Mutations in a nanobody designed against lactoylglutathione lyase

The nanobody covered a stretch of beta strands and adjoining loops on lactoylglutathione lyase from Bacillota, a surface where nonpolar side chains lay among charged and polar ones. All structures and binding changes described here were computational predictions rather than experimental observations.

Target sequence, possibly one domain of the enzyme: MVKEFKLSEMVISIYKRVQGGIMFLKWITLRVNNLEQSVKFYSEVLKLPIAARFETSVNKIAMMGEKGSPKIELIEENQLNELNLGEGVSIGLKVENLEEEINSLRKAGIIPTEIISPNEHIKFCFLKDPNGYTIQLFEES

Starting nanobody sequence: EVQLVESGGGLVQAGESLRLSCAASGSLDGLLMMGWYRQPPGKQREGVAAILKDGNLDYAESVKGRFAISKANAKNTVYLQMNSLRPEDTAVYYCKVVLVDGTYWGQGTQVTVSS

This is the structural model for those sequences.
Amino acid sequence: MVKEFKLSEMVISIYKRVQGGIMFLKWITLRVNNLEQSVKFYSEVLKLPIAARFETSVNKIAMMGEKGSPKIELIEENQLNELNLGEGVSIGLKVENLEEEINSLRKAGIIPTEIISPNEHIKFCFLKDPNGYTIQLFEES
Amino acid sequence: EVQLVESGGGLVQAGESLRLSCAASGSLDGLLMMGWYRQPPGKQREGVAAILKDGNLDYAESVKGRFAISKANAKNTVYLQMNSLRPEDTAVYYCKVVLVDGTYWGQGTQVTVSS
């Protein structure tokens, strides 16, 4: 069955076939104590779409992120446990306007770090999610 | 896009068996779960059985030991074998597929179990 494609979409499809065998980042898993709290933060504060949600007898799960992009997987286990956050990881999210996002965060009661701008093309700040995981918001020009 | 088509429903007597099928078309890239839900008359939709991405099976307590979920990988088809059927199993049964990018439901198939 032949589907109608724009030329650029056809070239991309062919290119992916030729490059088979590489790994792709699909998601990063964050264990959380309260799925509804975390989904609210990631969807309403960070504005990541809820791509999927489901439950099992032992877990509640949500996939956060835009269609076709890697996801943040939030997993709440039915038994409440103290989270082991680990160290040395931050999740980088690109924003179109960092100052606007910081203003939105402050209205939601979240105070990110000061803006760091290592050069004229990049600026960023850090914040914690409700669980204590580190998020980096960055803008590049 | 994924399309799901259920089949195998019908009218049976209590104690009999039915086998439901759900054929999935389209790409299942990013598959997290395939499973069955049901909506009894006048009640909310409830989970019945699921196959998770790691191969683990999950069942509602009310159907454990009577129902079995399985998957035919070559055809992207999931089955629900329903044994020892009871009148309270009467419901519209729905297939559900969850991908990293979306959730999909079938149209439903009616199962009616008479006493």

Nanobody residues were numbered sequentially along the chain, not by an antibody scheme. At the start, its binding loops CDR1 and CDR3 lay against target Trp27, Phe54 and Met63, while CDR2 reached Thr56, Ser57 and Glu73, and CDR3 also met the loop around Lys67. Each design was made from, and compared with, the running best, initially the starting sequence.

Mutating leucine 32 to tyrosine in CDR1 gave a design predicted to bind far worse. The leucine had rested against target Trp27, Phe54 and Met63, whereas the tyrosine design could not be placed reliably on the target. A rigid ring with a polar hydroxyl may have fitted poorly among these nonpolar side chains.

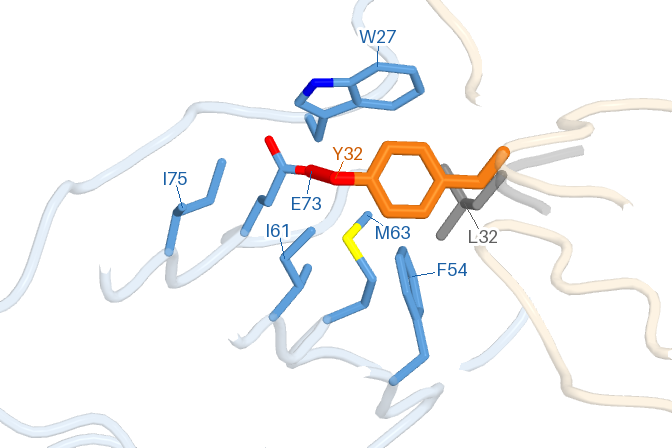
Leucine 32 to tyrosine near target Trp27, Phe54 and Met63, with the old side chain gray, the new one orange and target residues blue. These views use one predicted model apiece and draw its polar contacts as dashes; the discussion ignores those that don't recur across predictions.

Leucine 99 to threonine and valine 100 to isoleucine, made together in CDR3, raised predicted affinity. Position 99 only grazed target Ala52 before and after. Ile100 kept the valine's contacts with target Trp27 and Met63 and also reached Lys26 and Lys71, although nanobody Leu32 lost contact with Trp27. The extra carbon may have filled the site better, but neither mutation was tested alone. Both entered the running best.

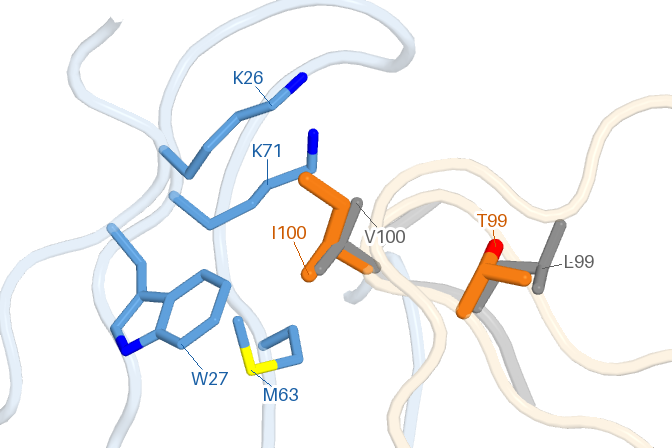
Valine 100 to isoleucine and leucine 99 to threonine, with target Lys26, Trp27, Met63 and Lys71.

With isoleucine 100 to proline and aspartate 101 to tyrosine, the modelled interaction became much weaker. No dependable arrangement of the complex emerged. Asp101 had lain against target Lys67, hydrogen-bonded to the Gly68 backbone and formed a salt bridge with Lys71. Tyrosine removed that charge, while proline shortened the neighboring nonpolar side chain and constrained the backbone, so either could have been responsible.

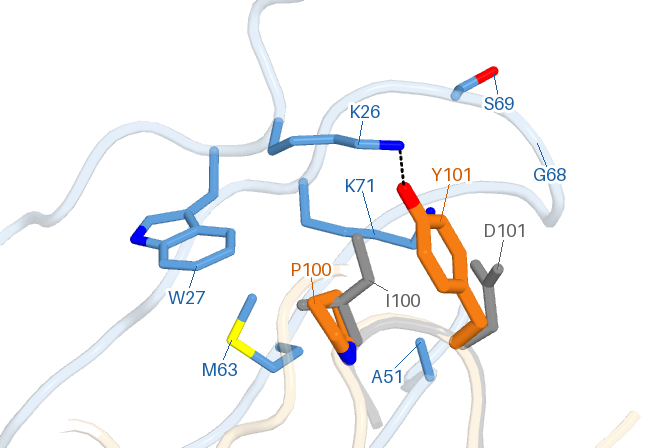
Isoleucine 100 to proline and aspartate 101 to tyrosine, with target Trp27, Met63, Gly68 and Lys71.

Changing leucine 32 to methionine left predicted affinity about the same. Methionine touched target Phe54 and Met63 just as leucine did, suggesting that a flexible nonpolar side chain of similar size could serve equally well. The running best kept leucine.

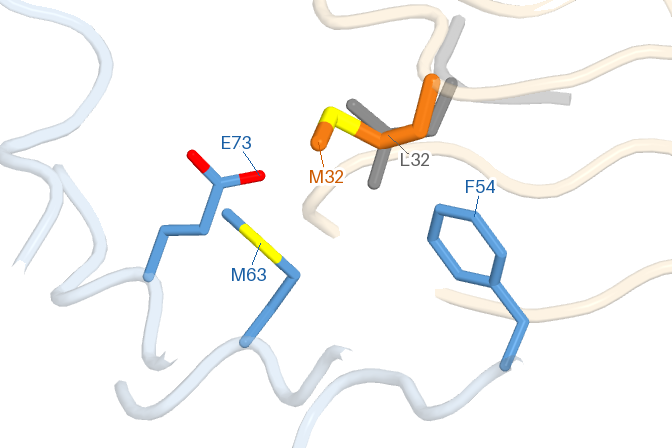
Leucine 32 to methionine, with target Phe54, Met63 and Glu73.

The design carrying aspartate 101 to leucine was far inferior by the score. Its position on the target was uncertain, so no new contacts could be assigned. Leucine is close to aspartate in size, but its side chain can neither pair with target Lys71 nor hydrogen-bond to Gly68, which pointed to a need for polarity or charge.

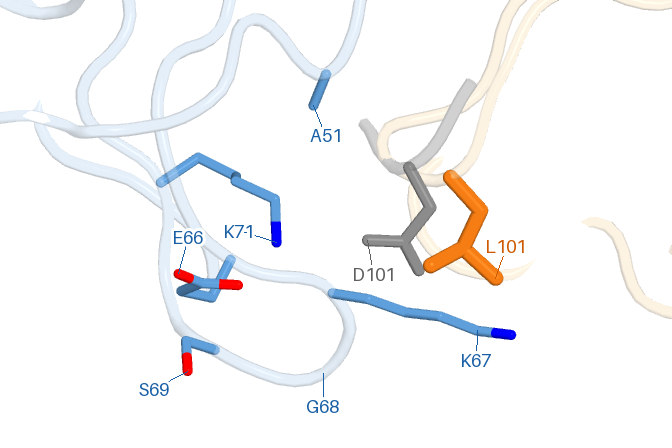
Aspartate 101 to leucine, with target Lys67, Gly68 and Lys71.

Threonine 103 to asparagine, in CDR3, was predicted to bind better. Threonine had only brushed target Ala51, Ala52 and Arg53. Asparagine settled against Ala52 and hydrogen-bonded to the Arg53 backbone, probably because its amide reached farther than the threonine hydroxyl. This design became the running best.

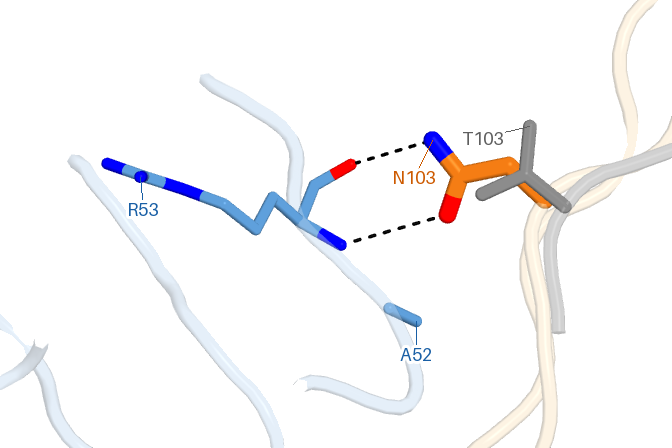
Threonine 103 to asparagine, with target Ala52 and Arg53.

Predicted affinity fell sharply on mutating aspartate 101 to glutamine. Glutamine preserved the contact with target Lys67 and the hydrogen bond to the Gly68 backbone, but the salt bridge to Lys71 disappeared, as did the contact of nanobody Ile100 with that lysine. Polarity alone therefore seemed insufficient, and the negative charge was probably important, although glutamine's greater length may also have mattered.

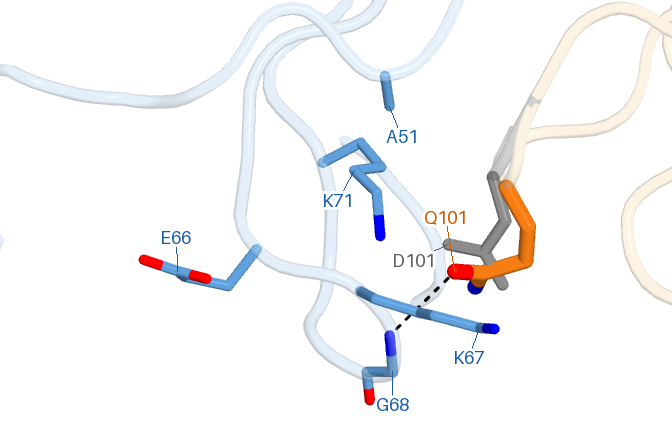
Aspartate 101 to glutamine, with target Lys67, Gly68 and Lys71.

Glycine 102 to tryptophan, also in CDR3, weakened the modelled interaction. Both residues made only glancing contact with target Ala51 and Ala52, so the contacts did not explain the loss. The loop may have relied on the backbone freedom of glycine.

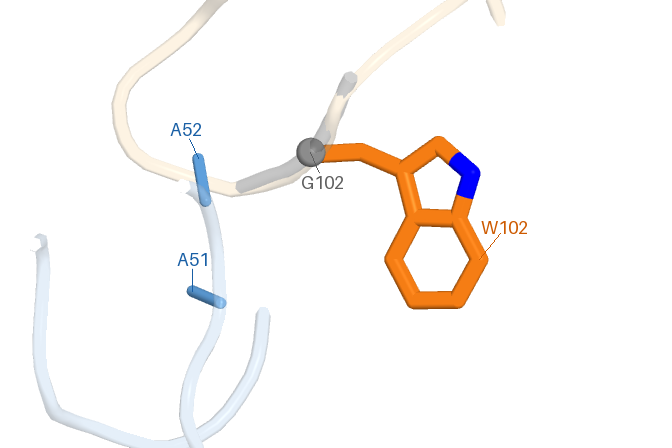
Glycine 102 to tryptophan, with target Ala51 and Ala52.

A design combining glycine 102 to serine with asparagine 103 to threonine was predicted to bind worse. Serine remained at the margin of target Ala51 and Ala52 and added a faint contact with Lys67. Threonine gave up the close fit against Ala52 and the hydrogen bond to the Arg53 backbone. Undoing the earlier gain at position 103 could have accounted for the result, leaving the effect of serine unresolved.

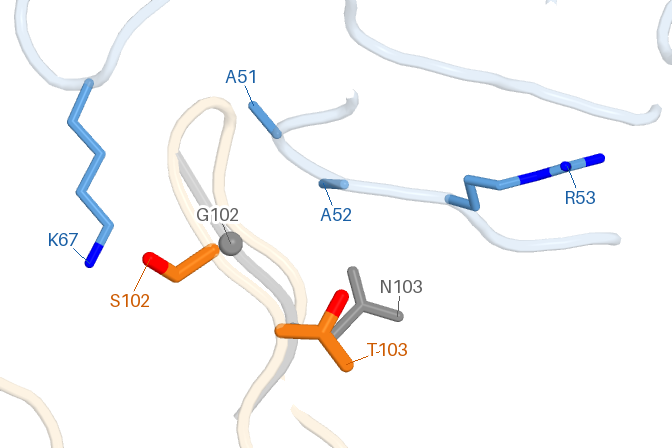
Glycine 102 to serine and asparagine 103 to threonine, with target Ala51, Ala52, Arg53 and Lys67.

In CDR2, aspartate 58 to lysine made predicted affinity much lower. The aspartate had lain against target Thr56 and Ser57, hydrogen-bonding to both the backbone and the side chain of the serine. With lysine, the model found no convincing way to seat the nanobody. A long, positive side chain unable to accept hydrogen bonds was presumably a poor match for this loop.

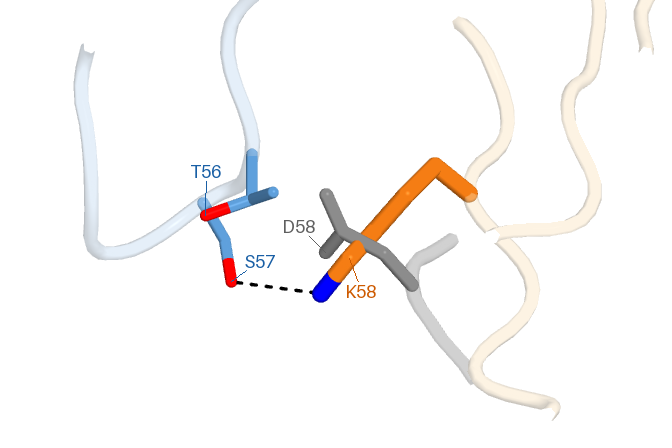
Aspartate 58 to lysine, with target Thr56 and Ser57.

For aspartate 101 to tryptophan, the modelled interaction was far weaker. The aspartate's links to target Lys67, Gly68 and Lys71 gave way to a complex too uncertain to interpret. Bulk may have contributed, but the feature shared by every replacement at this position was loss of the negative charge.

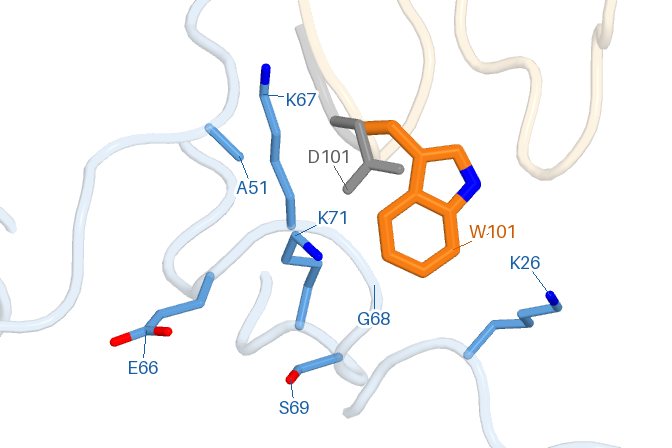
Aspartate 101 to tryptophan, with target Lys67, Gly68 and Lys71.

Mutating aspartate 58 to valine produced a design that was inferior by the score. Valine only skimmed target Thr56 and Ser57, and the hydrogen bonds to Ser57 were gone. The penalty was smaller than with lysine, consistent with a site that preferred a hydrogen-bond acceptor and tolerated a small neutral residue more readily than a long positive one.

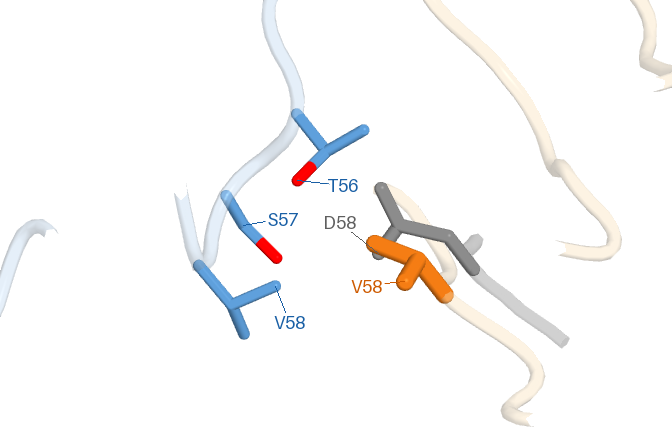
Aspartate 58 to valine in the nanobody, with target Thr56, Ser57 and Val58.

Leucine 32 to valine lowered predicted affinity. Valine still touched target Phe54 and Met63 but did not reach Trp27, a contact that leucine made in some models and not others. Taken with the methionine and tyrosine designs, this suggested that the site suited a medium-length nonpolar chain, with valine too short to fill it.

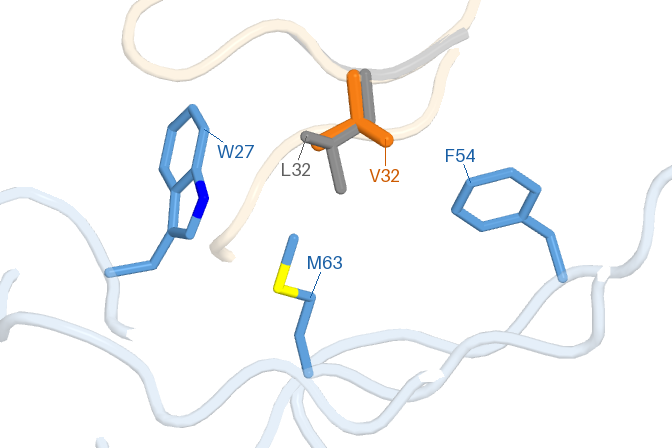
Leucine 32 to valine, with target Trp27, Phe54 and Met63.

When valine 98 to alanine was paired with asparagine 103 to tryptophan in CDR3, the design was predicted to bind worse. Alanine, like valine, contacted target Phe54. Tryptophan spread across target Ile50, Ala51, Ala52 and Arg53 but lacked the asparagine's hydrogen bond. Nanobody Lys96 and Gly102 gained hydrogen bonds to the backbones of target Arg53 and Ala51, respectively, while Ile100 lost contact with Lys71. The added contacts thus brought no net predicted benefit, and the cost could not be assigned to either mutation.

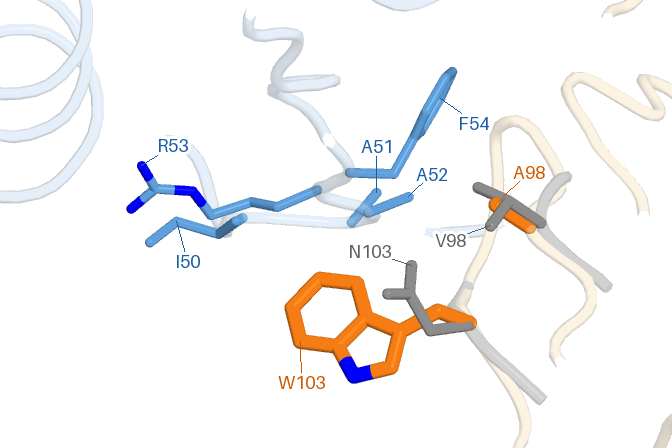
Valine 98 to alanine and asparagine 103 to tryptophan, with target Ile50, Ala51, Ala52, Arg53 and Phe54.

Lysine 53 to arginine in CDR2 strengthened the modelled interaction. The lysine had formed a salt bridge with target Glu73 in the starting design, but in the running best it merely grazed Trp27. Arginine restored the bridge, plausibly because its longer reach and broad guanidinium group engaged the glutamate more easily. The mutation was carried into the running best.

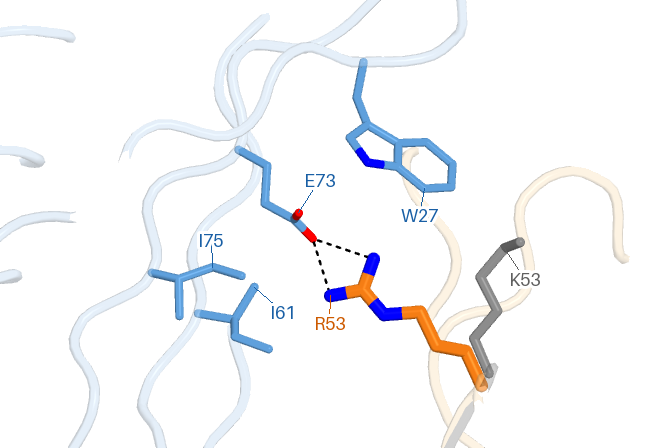
Lysine 53 to arginine, with target Trp27, Ile61, Glu73 and Ile75.

Aspartate 29 to serine in CDR1, together with asparagine 103 to aspartate, gave lower predicted affinity. At position 29, a salt bridge with target Lys26 became a hydrogen bond, while Asp103 retained the asparagine's contacts with target Ala52 and the Arg53 backbone. The lost charge pair was the more visible change, but a cost from the new charge at position 103 could not be excluded.

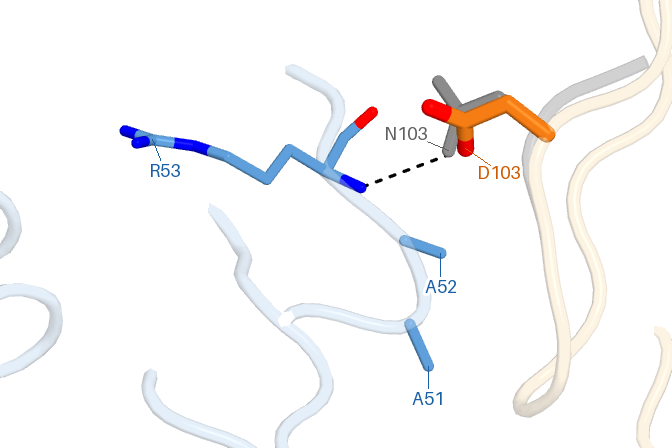
Asparagine 103 to aspartate, with target Ala51, Ala52 and Arg53.

The design with arginine 53 to tyrosine and asparagine 103 to serine was predicted to bind much worse. Tyrosine lost the salt bridge to target Glu73 and found no stable partner, and the short serine only brushed target Ala51, Ala52 and Arg53. Nanobody Leu32 regained contact with Trp27, but framework Glu1 lost a salt bridge to target Lys67. Both mutations removed interactions associated with earlier gains, and their shares could not be separated.

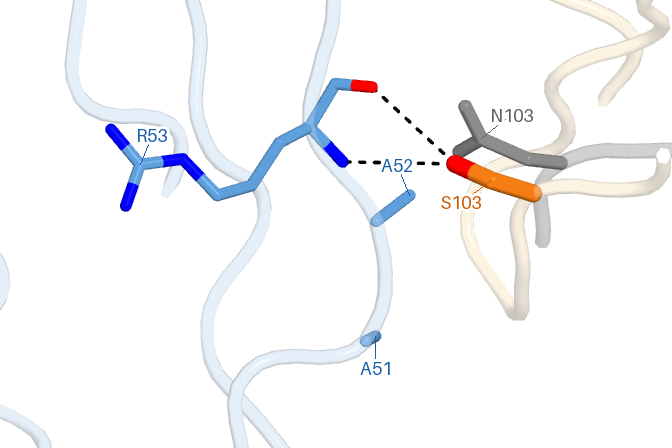
Asparagine 103 to serine, with target Ala51, Ala52 and Arg53.

The best design overall carried lysine 53 to arginine, leucine 99 to threonine, valine 100 to isoleucine and threonine 103 to asparagine. It was predicted to bind far better than the starting nanobody, although confidence in its modelled interface was only moderate.

Final nanobody sequence: EVQLVESGGGLVQAGESLRLSCAASGSLDGLLMMGWYRQPPGKQREGVAAILRDGNLDYAESVKGRFAISKANAKNTVYLQMNSLRPEDTAVYYCKVVTIDGNYWGQGTQVTVSS

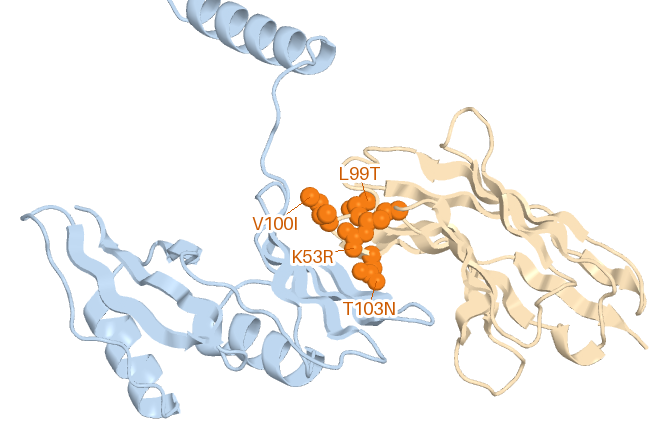
The final complex, with the target pale blue, the nanobody pale orange and side chains that differ from the start shown as orange spheres.

For the nonpolar patch of target Trp27, Phe54 and Met63, the predictions favored leucine or methionine at nanobody position 32 and, in combination with Thr99, isoleucine at 100. Nanobody Met33 and Val98 also covered Phe54, and Leu52 covered Thr56, but these were not tested individually. Around that patch, the predictions favored matched charges and hydrogen bonds: nanobody Asp101 for target Lys71 and Gly68, Arg53 for target Glu73, Asp58 for target Ser57, and Asn103 for the backbone of target Arg53. Support for pairing nanobody Asp29 with target Lys26 was less direct. The changes to avoid, by these predictions, were removal of the charge at 101, lysine or valine at 58, tyrosine or valine at 32, and tryptophan in place of Gly102.